Resurfacing a Nanobody Against a Ricin B Lectin Domain Protein from Streptomyces

The surface covered by this binder is a shallow, mixed patch. An exposed tryptophan lies at its centre, an arginine and a glutamate supply opposite charges on one side, and a strip of small residues, rich in exposed backbone, runs along another. The target is a Ricin B lectin domain-containing protein from Streptomyces; domains of this family are best known for binding sugars. The binder is a nanobody, a single antibody domain that makes contact through three loops, CDR1, CDR2 and CDR3.

Target sequence: MKSTKNMKRLGLSAGALALGFSALVPTSPAQAAAGGTTFHLVNQATGKCLQMDWEGEKITQAKCKNTKKQWWGNWGGKLYSEYNRASWCMAHSGKEKALYARNCSDSQVWGWTSLKPNAKTSIASAKCGYLKVVDGKVKCGKRTGIGSEPGRKKMTWIIKY

Starting binder sequence: QVQLVESGGGLVQTGDSLRLSCAASGRTFSIYVMGWFRQAPGKERELVAAINPDGSLTYYADFAKGRFTISRDNAKNMLYLRMSSLKPEDTAVYYCAAIEGPRGYKTASAYDYWGQGTQVTVSS

Here is the predicted structure of the unmutated complex.
């Protein structure tokens, strides 16, 4: 039953964020998968790895390599990098905006569809939406490519331990 | 290297509170992820809680959530575990431990430095 009124009233951003976050949280056993291990997050569309440089700088992507900047971990739902001994966490600055390295007390919890090795996963935060790469830039926000595989790859991350 | 010495263990009754301390010396305390582990007779050493170098991230095992609080004071080179609502099941030797870097912080085998342990006994 698809009513134009119901589709408009549900609002994609509010409803999608709540449903997406809720759906990701129940399927994300962060404590079990972490074990304190770290991993690369490879964007399926670009083949590049999520990277944290230093406090206050944007979260980026770069050619995958064995650098502390690209080894990520999940600590209580917060995403840290090994670069500064887990003192900085990925924090969003709003929908469709860049993410930054911030003190972990100022960062947000991220939900996952899977934490299994080599899994294709979506990663999201309630107030921002899905972690994605658009035009080479890392951001969070609306789902990409609804009904399109190339668009879905922009917000799909492969977990490499 | 860092040397770790626990204190504050003892015999207490069910429902009591107890604070364990871990004094660190040697290399700079503030670079380490710190953990509290416990080992009951006949059981493997298990994580109780962990804390990142600046104290902004904490982790608790399920049995510790809501009852135990890990904290650190980098100026004094001290790690703490405040335990409340103690139960007989909490009876164990408690160890503090340190690793440089966050990889493996939930797993005892990843920790490079260990204290000698302090006994906590909770009677009925």
């Amino acid at each position: 039953m698809k009513s134009t009124k119901n589709m408009k009233r549900l609002g994609l951003s509010a409803g999608a964020l709540a449903l997406g976050f809720s759906a990701l949280v129940p399927t994300s056993p962060a404590q079990a998968a972490a074990g304190g291990t770290t991993f690369h997050l490879v964007n399926q569309a670009t083949g590049k790895c999520l990277q944290m440089d230093w406090e206050g700088e944007k979260i980026t992507q770069a050619k995958c390599k064995n650098t502390k900047k690209q080894w990520w971990g999940n600590w209580g739902g917060k995403l840290y990098s090994e670069y500064n001994r887990a003192s900085w966490c990925m924090a969003h600055s709003g929908k469709e905006k860049a993410l930054y390295a911030r003190n972990c007390s100022d960062s947000q919890v991220w939900g996952w569809t899977s934490l299994k090795p080599n899994a294709k996963t979506s990663i999201a935060s309630a107030k921002c939406g899905y972690l994605k790469v658009v035009d080479g830039k890392v951001k969070c926000g609306k789902r990409t490519g609804i009904g399109s595989e190339p668009g879905r790859k922009k917000m799909t991350w492969i977990i490499k331990y | 290297q860092v040397q770790l010495v626990e204190s504050g263990g003892g015999l207490v009754q069910t429902g009591d509170s107890l604070r364990l301390s871990c004094a660190a010396s040697g290399r700079t305390f503030s670079i380490y992820v710190m953990g509290w582990f416990r080992q009951a007779p006949g059981k493997e050493r298990e994580l109780v809680a962990a804390i990142n170098p600046d104290g902004s991230l904490t982790y608790y095992a399920d049995f510790a959530k809501g009852r135990f609080t890990i904290s650190r004071d980098n100026a004094k080179n001290m790690l703490y575990l405040r335990m409340s609502s103690l139960k007989p099941e909490d009876t164990a030797v408690y160890y503090c431990a340190a690793i440089e870097g966050p990889r493996g912080y939930k797993t005892a085998s990843a920790y490079d430095y260990w204290g000698q342990g302090t006994q906590v006994t909770v009677s009925s």

Residues are numbered sequentially along each chain, so the nanobody numbers do not follow an antibody scheme. In the starting model, the target's W75 is met by the binder's V33 from CDR1, by N52, L57 and Y59 from CDR2, and by Y105 from CDR3. The target's R85 packs against I31, P53 and P102 and forms a salt bridge with E100. The small-residue strip, G35 to T38 of the target, is followed by binder residues 103 to 107.

Predicted interface quality, not measured binding, decides how each variant is judged here, and the structures are models too. Each variant is compared with the parent sequence, the best design up to that point, and replaces it only if it is predicted to be better.

Variant 1. The mutation is A50→G, at the start of CDR2. In the parent sequence A50 is a peripheral residue, only grazing the target's W75. The change is expected to reduce affinity, and the parent sequence stays. The model no longer settles on a reliable placement, so there are no new contacts to read. Glycine lacks even alanine's methyl group and makes the chain more flexible, which may be enough to loosen this part of the loop.

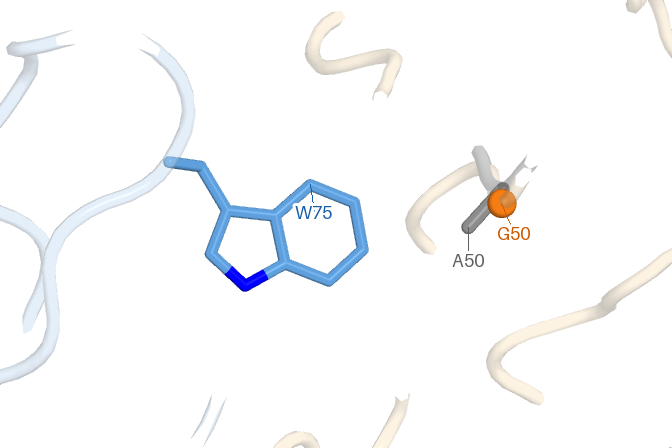
A50→G beside W75 of the target, with the old side chain in gray, the new one in orange and the target in blue. Throughout, dashed lines are the polar contacts of just the one model drawn; a bond that most other predictions lack is treated as absent in the text.

Variant 2. Two mutations come together: I31→D in CDR1 and T107→R late in CDR3. I31 packs against the target's R85, while the side chain of T107 hydrogen-bonds to the backbone of the target's G35. Predicted affinity decreases, and neither mutation is kept. The binder cannot be placed with confidence, so the contacts do not show which mutation is responsible. One possibility is that the longer, charged arginine does not fit where threonine sat.

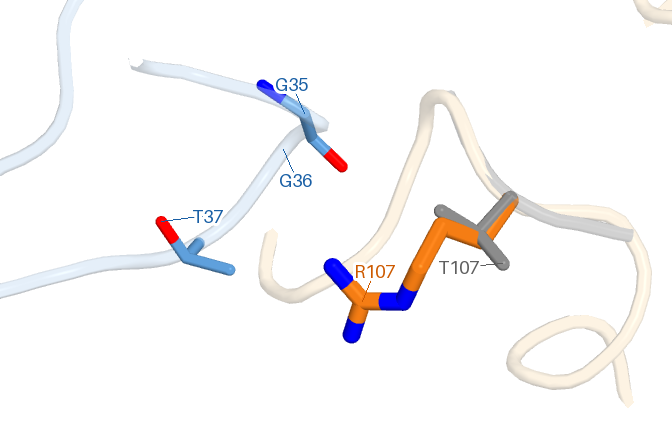
T107→R near G35, G36 and T37 of the target, with the variant laid onto the earlier design's pose.

Variant 3. Two neighbouring CDR3 residues change, P102→A and R103→N. P102 packs on Y80, E82, R85 and A86 of the target; R103 hydrogen-bonds to T38 and forms a salt bridge with E82. Together the mutations are expected to enhance affinity greatly, and the pair enters the parent sequence. A102 keeps contact with Y80, and its backbone hydrogen-bonds to E82. N103 packs on T38 and hydrogen-bonds to both its side chain and its backbone, while its own backbone bonds to E82. Elsewhere, A50 now packs on W75. Smaller side chains probably let the loop sit closer, though the two contributions cannot be separated here.

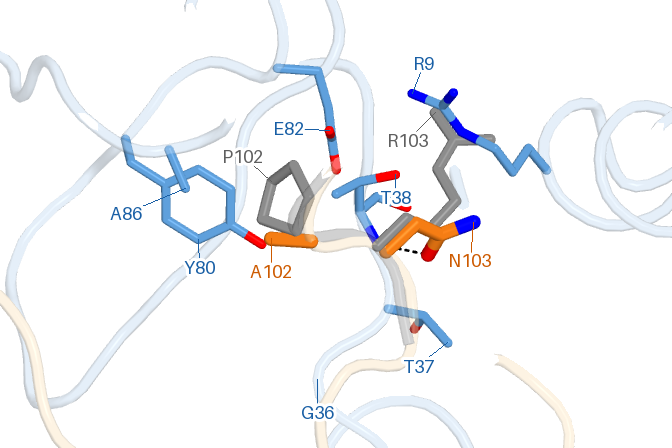
P102→A and R103→N near T38, Y80 and E82 of the target, with the old binder laid onto the new pose.

Variant 4. I31→D is now made alone. In the parent sequence I31 still packs on the target's R85. Predicted affinity stays about level, so I31 remains. D31 keeps the packing and adds a salt bridge to R85. The new charge pairing perhaps does no more than replace what the greasy isoleucine already supplied.

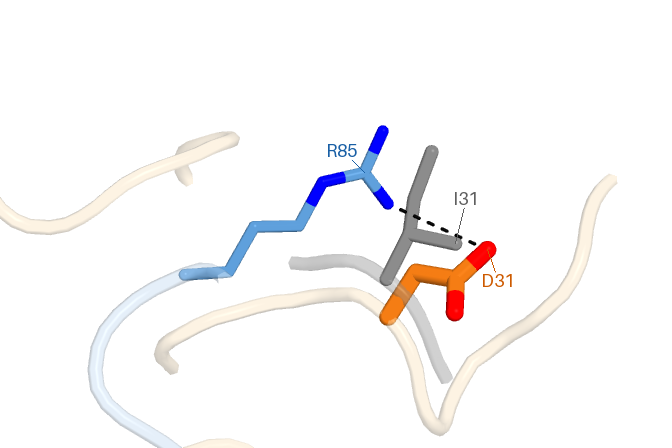
I31→D facing R85 of the target.

Variant 5. Two CDR2 mutations are combined, I51→P and Y59→I. I51 has only marginal contact with the target's W75, whereas Y59 packs on it. Predicted affinity falls steeply, and the parent sequence is unchanged. No dependable placement is found. Proline may distort the loop, and isoleucine cannot offer W75 an aromatic ring, but the pairing hides which loss matters more.

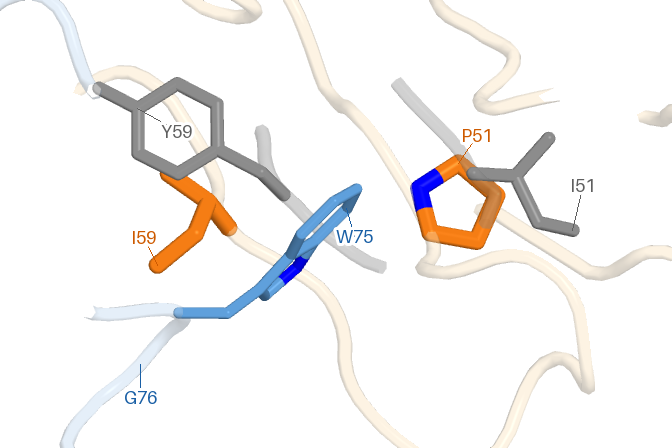
I51→P and Y59→I near W75 and G76 of the target.

Variant 6. I31→D and T107→R return together, this time with A102 and N103 in the parent sequence. I31 packs on the target's R85, and T107 has only slight contact with G35. The pair is expected to help, and both mutations are carried forward. D31 packs on R85 and forms a salt bridge with it; R107 packs on G35 and hydrogen-bonds to T37. Because I31→D alone left the prediction about level, the gain seems to depend on T107→R, whose longer polar side chain can reach T37.

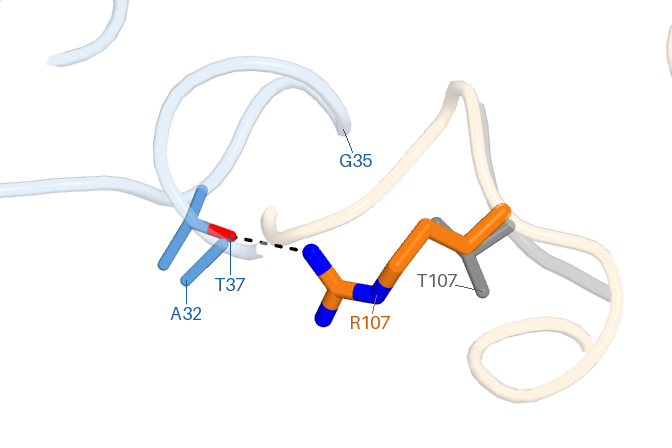
T107→R near A32, G35 and T37 of the target.

Variant 7. The mutations are D31→N in CDR1 and L57→I in CDR2. D31 packs on the target's R85 and forms a salt bridge with it, and L57 packs on W75, K78 and C104. The combination is expected to hurt badly, and it is set aside. N31 still packs on R85 but, being uncharged, has no salt bridge; I57 keeps W75 and C104 but loses K78. The branched isoleucine may fill the space less well than leucine, yet the two effects remain tangled.

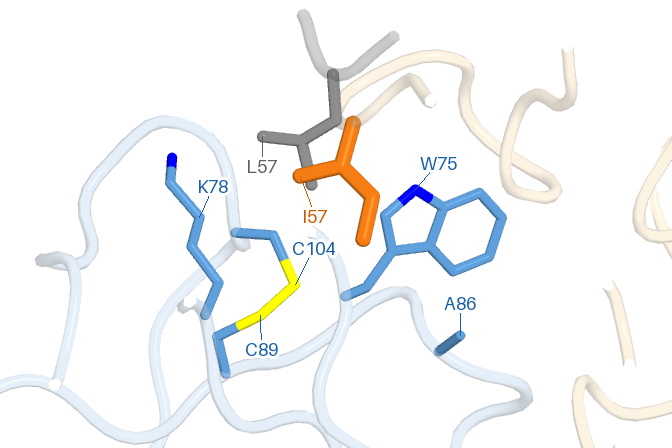
L57→I near W75, K78 and C104 of the target.

Variant 8. G104→T alters the middle of CDR3. G104 has no side chain, and its backbone hydrogen-bonds to the backbone of the target's G36. Predicted affinity drops sharply, so glycine stays. The model finds no trustworthy placement for the variant. A likely reason is size: the added side chain may crowd a spot where the two backbones need to come close.

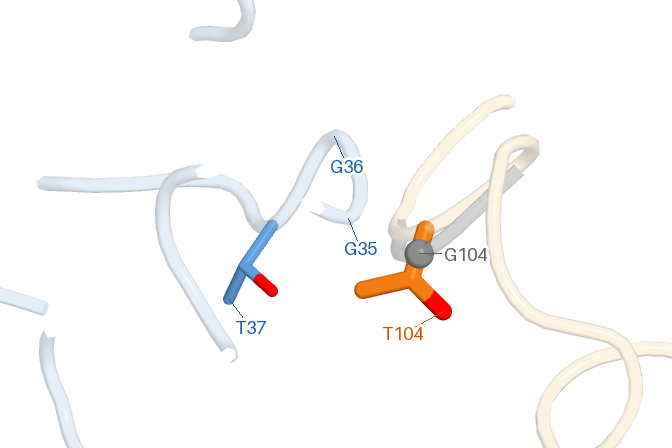
G104→T near G35, G36 and T37 of the target, with the variant laid onto the earlier design's pose.

Variant 9. G101→L and Y105→S flank that same stretch of CDR3. G101 lies at the edge of E82 and R85 of the target, while Y105 packs on G36 and W75. The double change is expected to reduce affinity severely, and the parent sequence stands. Again the complex has no confident arrangement. Serine is too small to replace the broad aromatic face of tyrosine, and leucine adds bulk where there was none; either could account for the loss.

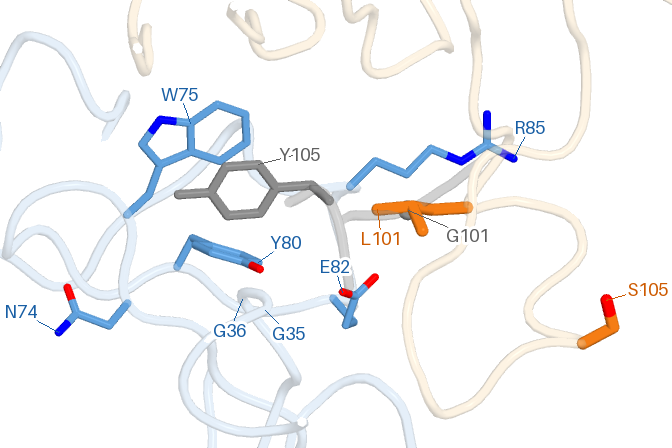
G101→L and Y105→S near G36, W75, E82 and R85 of the target, with the variant laid onto the earlier design's pose.

Variant 10. Position 104 is tried again, with G104→V. As before, the glycine's backbone is hydrogen-bonded to the backbone of the target's G36. The result is another large decrease in predicted affinity, and G104 is retained. No reliable pose emerges. Valine is nonpolar and threonine polar, but both are bulkier than glycine, so size is the more probable objection.

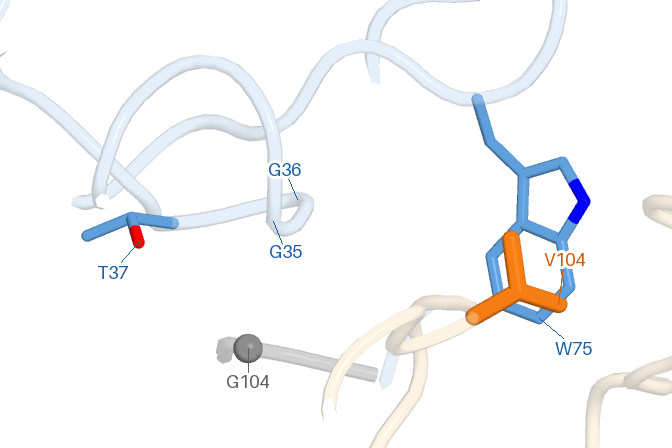
G104→V near G36 and W75 of the target, with the variant laid onto the earlier design's pose.

Variant 11. In CDR2, the mutation is D54→P. D54 forms a hydrogen bond with the target's N103. Predicted affinity increases, and P54 joins the parent sequence. The bond to the target's N103 disappears, and P54 packs on S87 instead. At a distance, the binder's E100 now packs on R85 and forms a salt bridge with it. Proline's rigidity may favour a suitable loop shape, but the contacts explain the gain only in part.

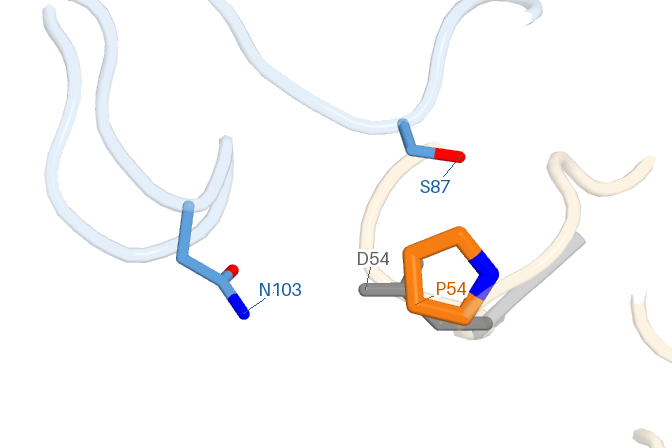
D54→P near S87 and N103 of the target.

Variant 12. L57→M tests CDR2 with a longer, more flexible side chain. L57 packs on W75, K78, C89 and C104 of the target. Predicted affinity is essentially unchanged, and leucine is kept. M57 holds all four contacts and adds Y80. Both side chains are unbranched next to the backbone and nonpolar, which may be why they serve about equally well.

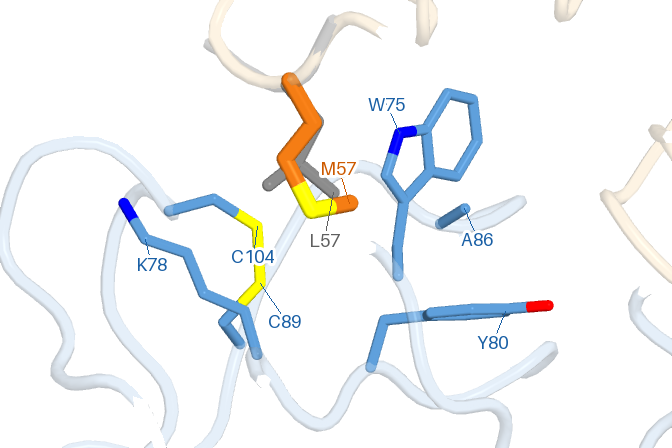
L57→M near W75, K78, Y80, C89 and C104 of the target.

Variant 13. V33→I lengthens a CDR1 side chain by one carbon. V33 packs on the target's W75. The mutation is expected to enhance affinity, and I33 is carried forward. It still packs on W75 and now also reaches A86. Nearby, A102 exchanges its packing on Y80 and its backbone bond to E82 for packing on E82 and R85, while E100 no longer packs on R85. The extra nonpolar surface of isoleucine is the simplest explanation.

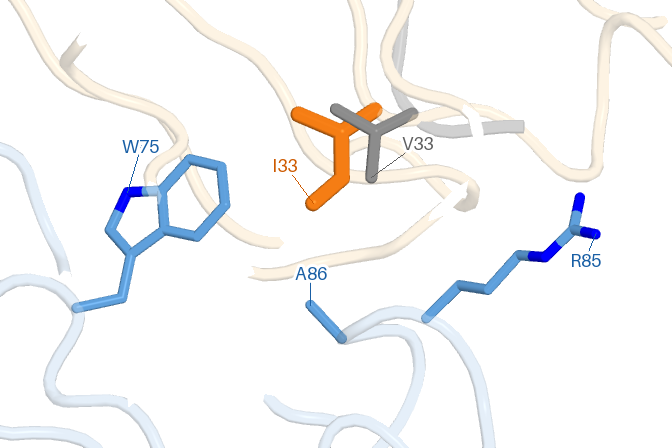
V33→I near W75, R85 and A86 of the target.

Variant 14. A102→H puts an aromatic ring near the tip of CDR3. A102 packs on E82 and R85 of the target, and its backbone hydrogen-bonds to Y80. Predicted affinity falls by a wide margin, and alanine stays. H102 packs only on E82, and the whole binder shifts. N103 loses its bond to the T38 backbone, G104 its bond to G36, and Y105 its packing on G36. Histidine is probably too large for the space alanine occupies.

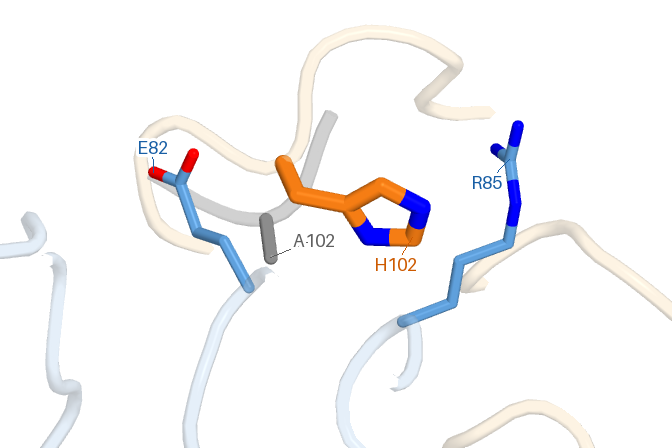
A102→H near E82 and R85 of the target, with the old binder laid onto the new pose.

Variant 15. N103→R restores the starting residue at this position within the improved background. The binder's N103 packs on the target's T38 and hydrogen-bonds to its side chain and backbone. The change is expected to hurt, so asparagine remains. R103 keeps only a backbone-to-backbone bond with T38. K106 gains contact with A34 and Y105 with G35, but G104 and Y105 lose G36, and R107 no longer packs on G35. The long, charged side chain seems a poorer match for T38 than compact, polar asparagine.

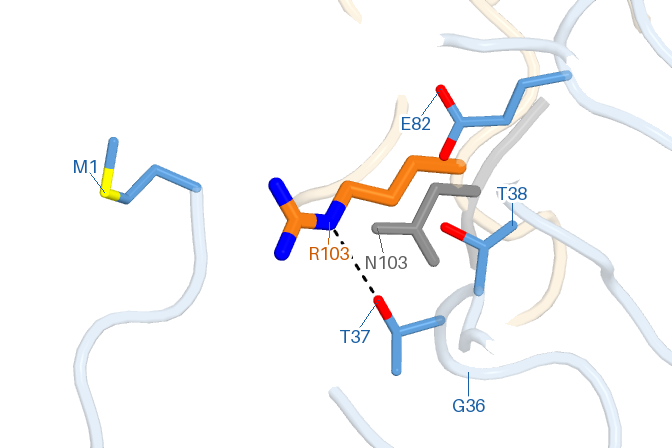
N103→R near G36, T37, T38 and E82 of the target.

Variant 16. N52→P falls in CDR2. N52 packs on the target's W75, and its side chain hydrogen-bonds to the backbone of A86. Predicted affinity drops heavily, and N52 is kept. No convincing placement is obtained. Proline has no polar side chain with which to replace the bond to A86, and its rigid ring may also disturb the loop.

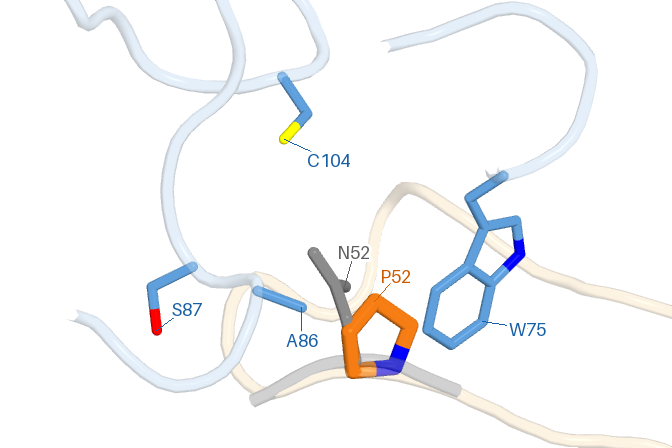
N52→P near W75 and A86 of the target, with the variant laid onto the earlier design's pose.

The best design overall is therefore the parent sequence left by variant 13. It carries I31→D, V33→I, D54→P, P102→A, R103→N and T107→R, and its predicted affinity is far higher than that of the starting binder.

Final binder sequence: QVQLVESGGGLVQTGDSLRLSCAASGRTFSDYIMGWFRQAPGKERELVAAINPPGSLTYYADFAKGRFTISRDNAKNMLYLRMSSLKPEDTAVYYCAAIEGANGYKRASAYDYWGQGTQVTVSS

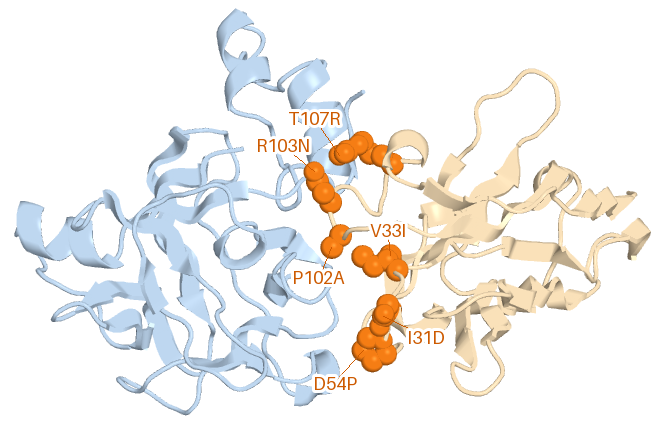
The whole final complex, with the target in pale blue, the binder in pale orange and the side chains that differ from the start shown as orange spheres.

What the predictions favor is a binder that surrounds W75 and follows the G35 to T38 strip closely. Around W75, position 33 does better with isoleucine than with valine, and position 57 accepts leucine or methionine; isoleucine at 57 is doubtful, having been tried only alongside D31→N. N52 suits its place by pairing nonpolar contact with a hydrogen bond to A86, and proline there is best avoided. Y59 and Y105 offer aromatic surface that looks worth keeping, although each was replaced only together with a neighbour. Position 50 favors alanine over glycine, at least in the starting background.

In CDR3 the predictions reward compactness. Position 102 wants a small residue such as alanine rather than histidine, position 103 a short polar one such as asparagine rather than arginine, and position 104 glycine, since both larger replacements fail. Arginine at 107 appears useful for reaching T37, but only once A102 and N103 are in place; the same change, paired with I31→D, was unfavorable in the starting binder. A mutation that fails in one background can therefore merit a second trial in another.

Toward R85, E100 supplies a negative charge, and position 31 tolerates either isoleucine or aspartate, so an added charge there is not an advantage by itself. At position 54, proline is preferred to aspartate even though a hydrogen bond is lost, a reminder that counting individual bonds does not predict the outcome.